User: The target is a histidine phosphatase family protein from Pseudomonadota: MRLILLRHGETLWNQEHRLQGHQNSPLSEKGIQQAKAIKPLIEQFSPKYVISSDLGRALQTAEIIGYKNPIKDSELRELAMGEWEGCRKTEIIAQHPALYQDWRNGDYTPNGAESWQAFCQRISQALLTNIYSA

The starting binder is a nanobody: QVQLQESGGGLVQAGGSLRLSCAASGNIDSSYDLGWYRQAPGKEREFVAGIDGRGTYYADSVKGRFTISRDNAKNTVYLQMNSLKPEDTAVYYCAADRVDSFYDYWGQGTQVTVSS

A model of the two together, with the target as the first chain:
Amino acid sequence: MRLILLRHGETLWNQEHRLQGHQNSPLSEKGIQQAKAIKPLIEQFSPKYVISSDLGRALQTAEIIGYKNPIKDSELRELAMGEWEGCRKTEIIAQHPALYQDWRNGDYTPNGAESWQAFCQRISQALLTNIYSA
Amino acid sequence: QVQLQESGGGLVQAGGSLRLSCAASGNIDSSYDLGWYRQAPGKEREFVAGIDGRGTYYADSVKGRFTISRDNAKNTVYLQMNSLKPEDTAVYYCAADRVDSFYDYWGQGTQVTVSS
């Protein structure tokens, strides 16, 4: 069995340097071109099953590559960042440098966010479930 | 991958000025946030200044004295340090990251020493 992992194209919030987490922004023009550019490579693998998180940027990327109706799994979402969602990363670092460092080390979880441990467990289980269901 | 090289450090008397440069090479573009950090002996590395696609940001301890700027044509970021104080003595590091990545690139650092 071959597993192909694909990151979504660049989004408007990526261009604005904003953290996204479980909030969504659409792909930028560059993000759309990135998705179009990878399409021929993905087609060469002829994947039998296509699974995506339900975040709009992931679904939009899948659609551009040619998969309008992937299997949706909310357990594949990016790390939830809670109250930091929509914030500029550099601004968080400037205003809360110790909390940012603790978050990078796995020792702090913003309000409404996921811990690193919870995120890793969620993704690991979702991957195993999807692999064995395919 | 991104490579960063700092320069411009040295010894300066209090009240003096230095300009640090960080030359970036490799696959870098405007999607990278750039910044300066510093680490004094026996202390944790701390944020000094950052520049992103919208603006510039400074630690409270350096506001009004330090200015970060970026020359995209040269892939270079600068830190103009004015009114230097002995407590500014540290190794200064350039860093680059992307907002959607947890991997940071770091330079090797440049020593700044401010004598009384």

How does it sit on the target?

Advisor: It has no reliable placement, so no starting contacts can be assigned. All structures and binding changes here are computed predictions, not measurements. Residues are numbered sequentially along each chain, not by an antibody scheme, and CDR1, CDR2 and CDR3 are the nanobody's binding loops. Each mutant is compared with the reference, the best design so far.

User: Does D33H reduce the binder's affinity for the target?

Advisor: Yes, predicted affinity decreases. This CDR1 substitution trades a small acid for a larger imidazole ring. Neither version has a dependable pose, so contacts cannot explain the loss.

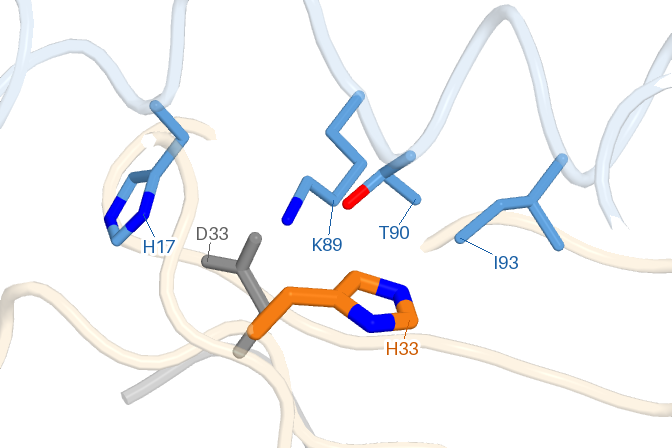
D33H is shown with the old side chain in gray, the new one in orange, and target H17, K89, T90 and I93 in blue. In every panel, a dashed line is a polar contact in that particular model; the text follows the consensus of the predictions, so the two can differ.

User: How does the mutant with Y32S and V99Y compare with the reference?

Advisor: Its predicted affinity falls short. CDR1 loses an aromatic ring while CDR3 gains one, and the placement stays uncertain, leaving the cause open.

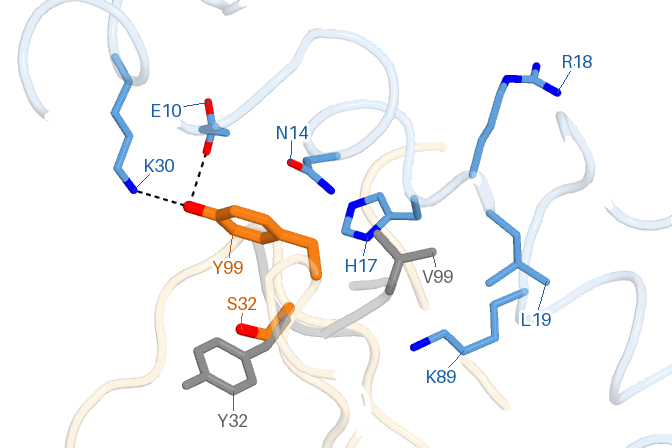
V99Y and Y32S appear with target residues including N14, H17, R18, L19 and K89.

User: Judge S31D with D97A: does binding drop?

Advisor: Yes, computed binding drops. The pair adds a negative charge to CDR1 and removes one from CDR3, still without a pose firm enough to interpret.

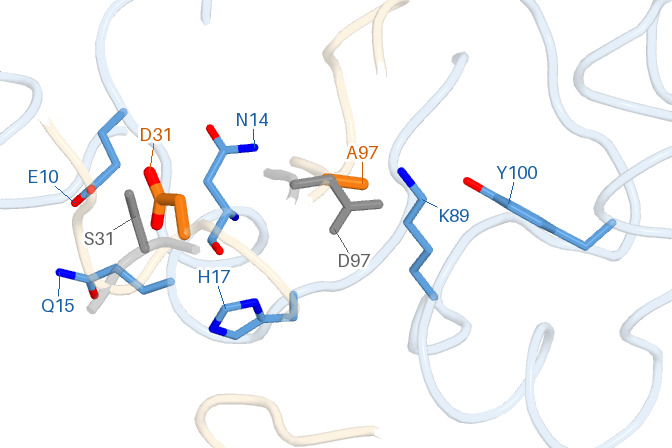
S31D and D97A are shown with target E10, N14, Q15, H17, K89 and Y100.

User: Are D52F and D97Y likely to make the binder stickier?

Advisor: No, it is predicted to be less sticky. Aromatic rings replace acids in CDR2 and CDR3, but the added hydrophobic surface yields no clear placement. The starting design remains the reference.

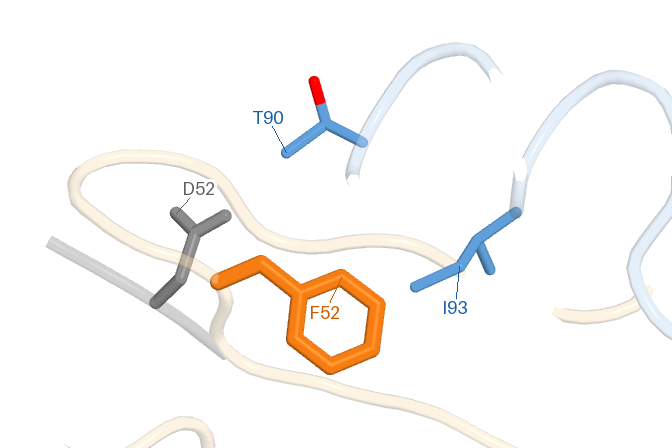
D52F is shown with target T90 and I93, with the old binder laid onto the new pose.

User: Does R54G reduce affinity?

Advisor: No, predicted affinity increases, and this mutant becomes the reference. The binder now has a credible pose, with G54 in CDR2 just grazing target R88. Removing arginine may relieve repulsion or crowding beside that positive residue, or glycine may let the loop bend more comfortably.

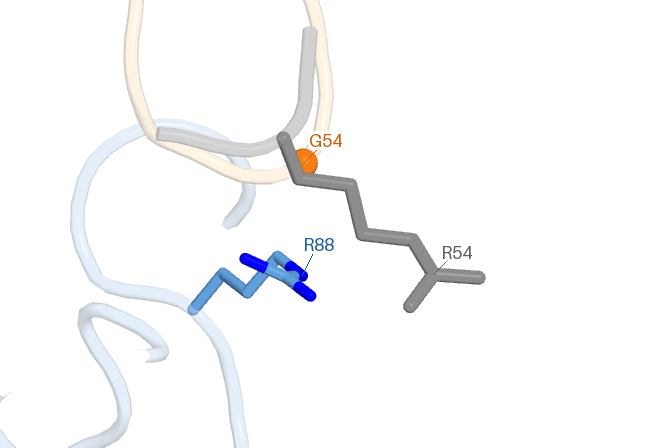
R54G is shown with target R88.

User: How does Y32N with G53D compare with this reference?

Advisor: It falls short in predicted affinity. In the reference, binder Y32 brushes target H17, and G53 in CDR2 lightly touches target H17 and R88. With a smaller amide at 32 and an acid at 53, the pose becomes unreliable, and neither substitution can be singled out.

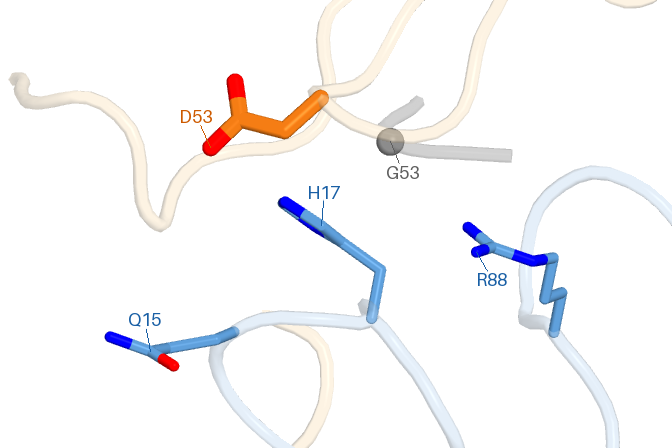
G53D appears with target Q15, H17 and R88.

User: Judge G53S alone: does binding drop?

Advisor: No, modelled binding holds about steady, and the reference stays. Serine forms a hydrogen bond to target R88, which glycine only skims. Binder D100 also gains a hydrogen bond to target N14, while binder D52 stops resting against target T90. The gains and the loss may offset each other.

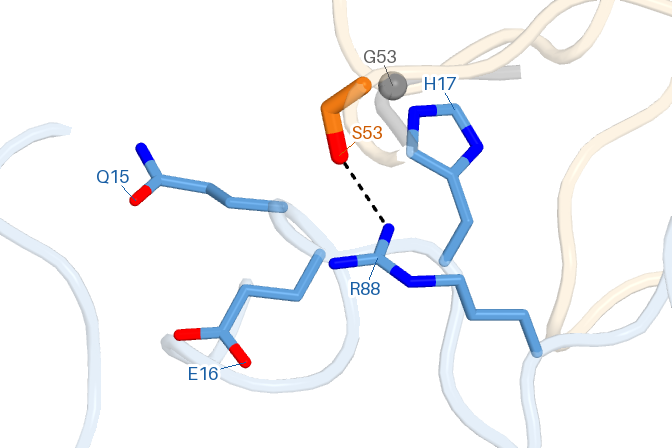
G53S is shown with target Q15, E16, H17 and R88.

User: Are D52K and Y57W likely to make the binder stickier?

Advisor: No, it is expected to be less sticky. In the reference's CDR2, D52 lies against target T90, and Y57 covers target T90, E91 and A94 on a helix. Reversing one charge and enlarging the ring leaves no trustworthy pose. Lysine may suit this basic neighborhood poorly, but its effect is not isolated.

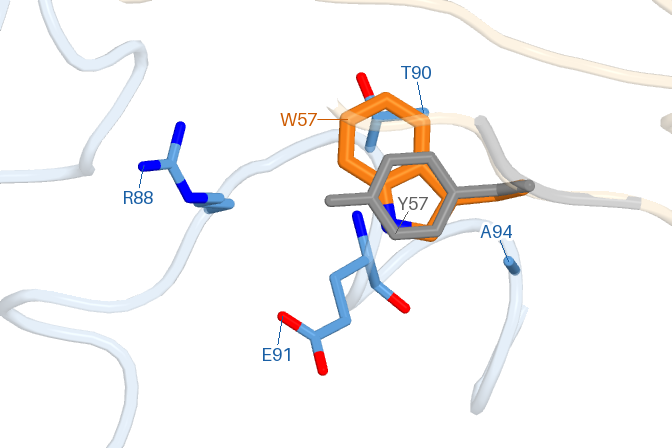
Y57W is shown with target R88, T90, E91 and A94, with the mutant laid onto the earlier design's pose.

User: Do D52W and V99Q reduce affinity?

Advisor: Yes, predicted affinity decreases sharply. Before the change, binder D52 touches target T90, and V99 nestles among target H17, R18, L19 and K89. Afterward, the placement is uncertain. A bulky indole and a longer polar side chain may disturb both patches at once.

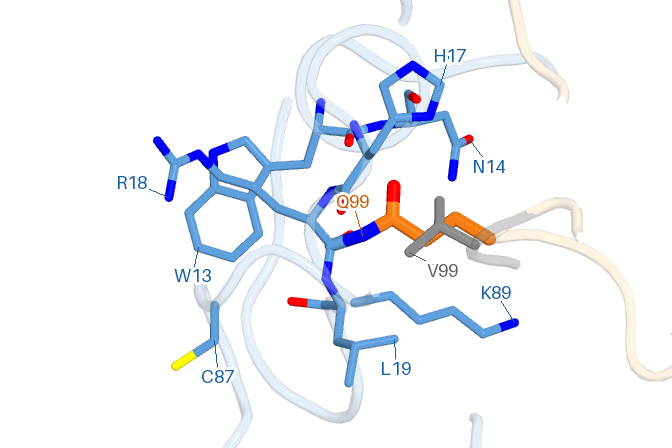
V99Q appears with target residues including N14, H17, R18, L19 and K89.

User: How does Y32F with D33P compare with the reference?

Advisor: It closely matches the reference in computed affinity and is not carried forward. Phenylalanine grazes target H17 just as tyrosine does. Proline keeps aspartate's packing against H17 but loses its hydrogen bond. Meanwhile, binder D97 gains a hydrogen bond to target Y100 and a salt bridge to target R104, which may compensate.

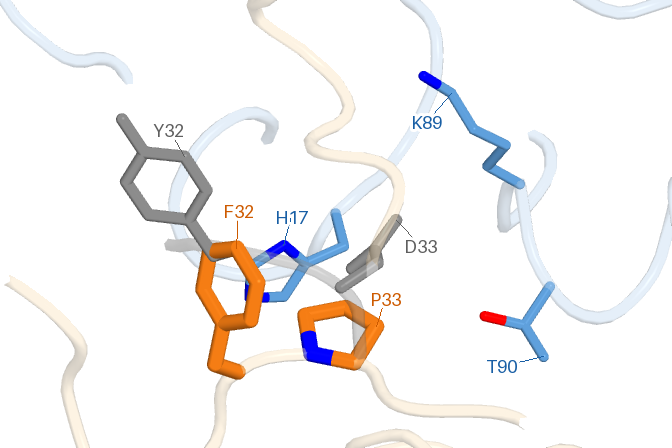
D33P and Y32F are shown with target H17, K89 and T90.

User: Judge D33S with G53D: does binding drop?

Advisor: No, predicted binding climbs greatly, and both substitutions join R54G in the reference. Binder S33 still lies against target H17 but hydrogen bonds to target T90 instead. Binder D53 goes beyond glycine's glancing contacts, touching target E16 and forming a salt bridge with target R88.

Binder D52 trades its contact with target T90 for another salt bridge to R88, while binder V99 and F102 gain packing against target N14 and R104, respectively. Acids around an arginine plausibly help. Yet G53D fares worse when paired with Y32N, so the credit belongs to this combination.

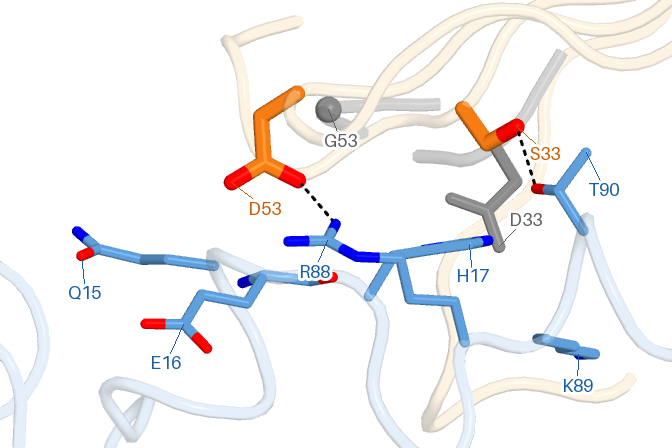
D33S and G53D appear with target Q15, E16, H17, R88, K89 and T90.

User: Are G55R and D97N likely to make the binder stickier?

Advisor: Yes, it is predicted to be stickier, and this becomes the reference. In CDR2, G55 has no consistent contact, whereas R55 lies against target R88 despite their shared positive charge. In CDR3, neutral N97 only brushes target K89, giving up aspartate's salt bridge.

Binder S30 gains a backbone hydrogen bond to target H17. Binder S33 exchanges its H17 packing and its bond to target T90 for a hydrogen bond to H17, and binder D52 loses its bridge to R88. Arginine packing and the new bonds may outweigh the electrostatic costs, but the contacts do not clearly explain the gain.

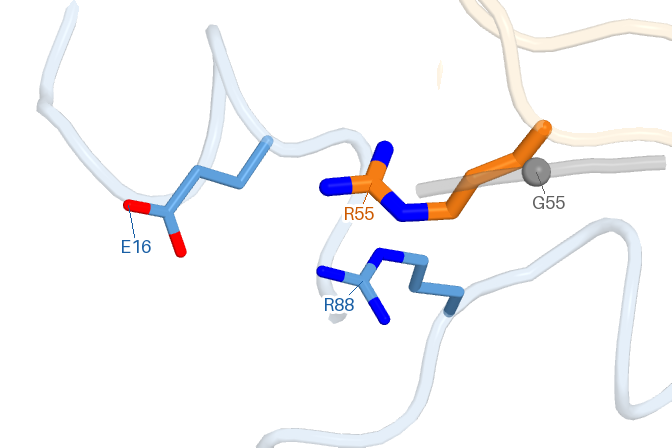
G55R is shown with target E16 and R88.

User: Does S33Y reduce affinity?

Advisor: Yes, computed affinity decreases steeply. Serine's hydrogen bond to target H17 disappears, and tyrosine presses against target K89, T90 and I93. Binder framework residue F47 also loses its contact with T90. The large ring seems to make its own contacts at the expense of a better arrangement.

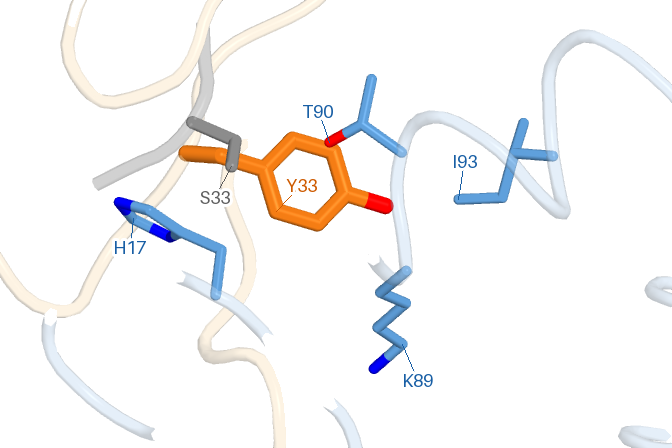
S33Y appears with target H17, K89, T90 and I93.

User: How does S33G compare with the reference?

Advisor: It falls short in predicted affinity. Glycine only skims target H17, losing the hydrogen bond, although binder Y57 gains contact with target A94. Together with S33Y, this suggests that the reference benefits from a small side chain here that can bond to H17.

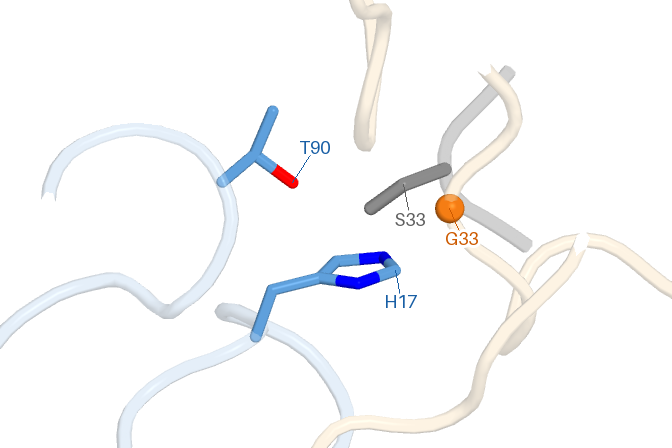
S33G is shown with target H17 and T90.

User: Judge R98Q with V99K: does binding drop?

Advisor: Yes, modelled binding drops heavily. In the reference's CDR3, R98 makes a backbone hydrogen bond to target K89, and V99 fits among target N14, H17, R18, L19 and K89. The mutant cannot be placed reliably. Lysine near R18 and K89 could be repelled, though R98Q may contribute too.

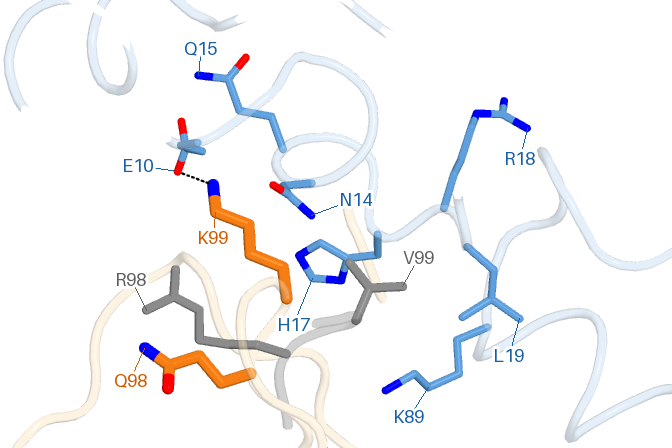
V99K and R98Q appear with target residues including N14, H17, R18, L19 and K89.

User: Is V99Q alone likely to make the binder stickier?

Advisor: No, it is expected to be less sticky. Glutamine touches the same target residues as valine. Binder S31 even gains a backbone hydrogen bond to target H17, and binder S33 a hydrogen bond to target T90, so the contacts do not explain the loss. Burying a longer, polar side chain without a bonding partner may be costly.

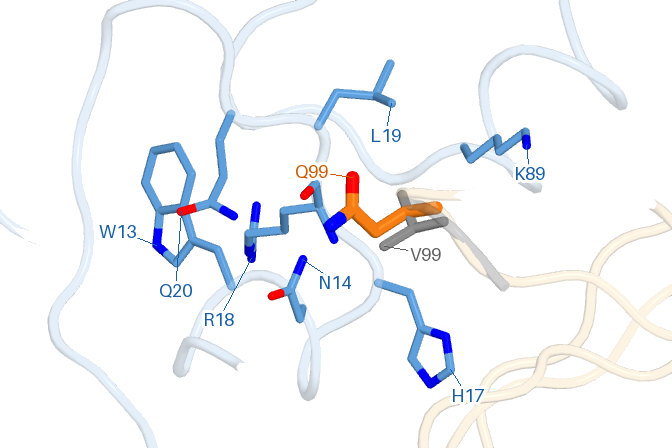
V99Q is shown with target W13, N14, H17, R18, L19, Q20 and K89.

User: Do D52E and Y57L reduce affinity?

Advisor: Yes, predicted affinity decreases greatly. In the reference, binder D52 rests against target H17, and Y57 against target T90 and E91. Lengthening the acid and replacing the flat ring with branched leucine leaves the pose unresolved. Charge is preserved, so shape may matter, though the two effects cannot be separated.

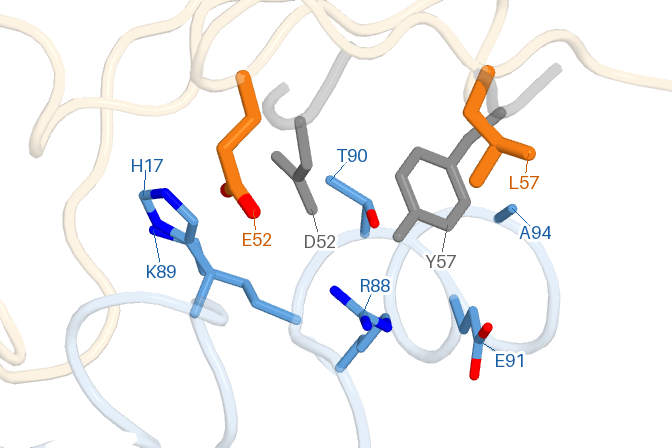
D52E and Y57L appear with target H17, R88, K89, T90, E91 and A94.

User: How does V99S compare with the reference?

Advisor: It matches it closely in predicted affinity, so the reference stays. Serine keeps contact with target H17 and R18, loses N14, L19 and K89, and adds a hydrogen bond to the R18 backbone. Binder S31 and S33 gain the same bonds as in V99Q. Serine's own hydrogen bond may make up for its reduced packing.

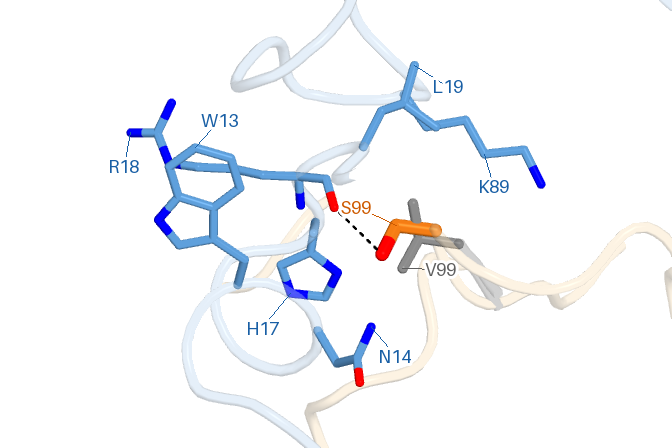
V99S is shown with target W13, N14, H17, R18, L19 and K89.

User: Which design is best overall?

Advisor: It carries D33S, G53D, R54G, G55R and D97N: QVQLQESGGGLVQAGGSLRLSCAASGNIDSSYSLGWYRQAPGKEREFVAGIDDGRTYYADSVKGRFTISRDNAKNTVYLQMNSLKPEDTAVYYCAANRVDSFYDYWGQGTQVTVSS

Its predicted binding is far better than the starting design's, with moderate confidence in the modelled interface.

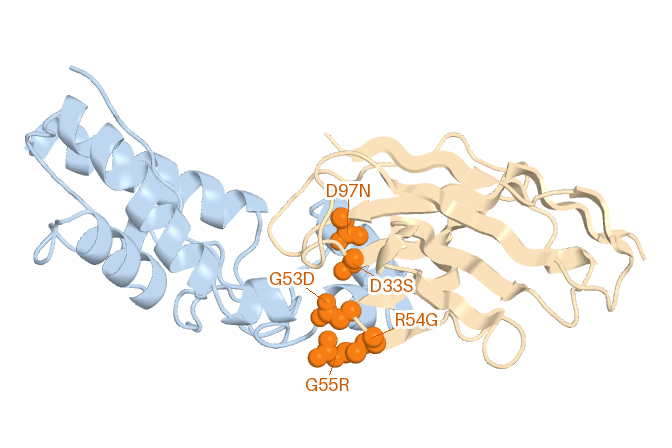
The whole final complex shows the target in pale blue and the binder in pale orange, with side chains that differ from the start as orange spheres.

User: What does this target want from a binder?

Advisor: The predictions favor engaging the target's loop at H17 and its stretch from R88 to A94. In CDR1, they favor small, polar S33, which bonds to target H17 alongside a backbone hydrogen bond from binder S30. Binder D29 adds a salt bridge to target K30.

In CDR2, they favor glycine over arginine at 54, and keeping short, acidic D52 and aromatic Y57, although those two are only changed in pairs. D53 is favored together with S33, and R55 together with N97, but D53 is not among the final design's main contacts.

In CDR3, they favor a compact side chain at 99, either valine for packing or serine for a hydrogen bond. Binder R98 and S101 make backbone hydrogen bonds to target K89, binder D100 forms a salt bridge with target R7, and binder F102 makes a backbone hydrogen bond to target R104 while touching target W116. Framework F47 covers target T90, I93 and A94. These supporting roles rest on the modelled structure rather than on isolated substitutions.

The predictions disfavor tyrosine or glycine at 33, glutamine at 99, and the pairs that put larger residues at 52 or 99. Extra contacts alone do not ensure better computed binding.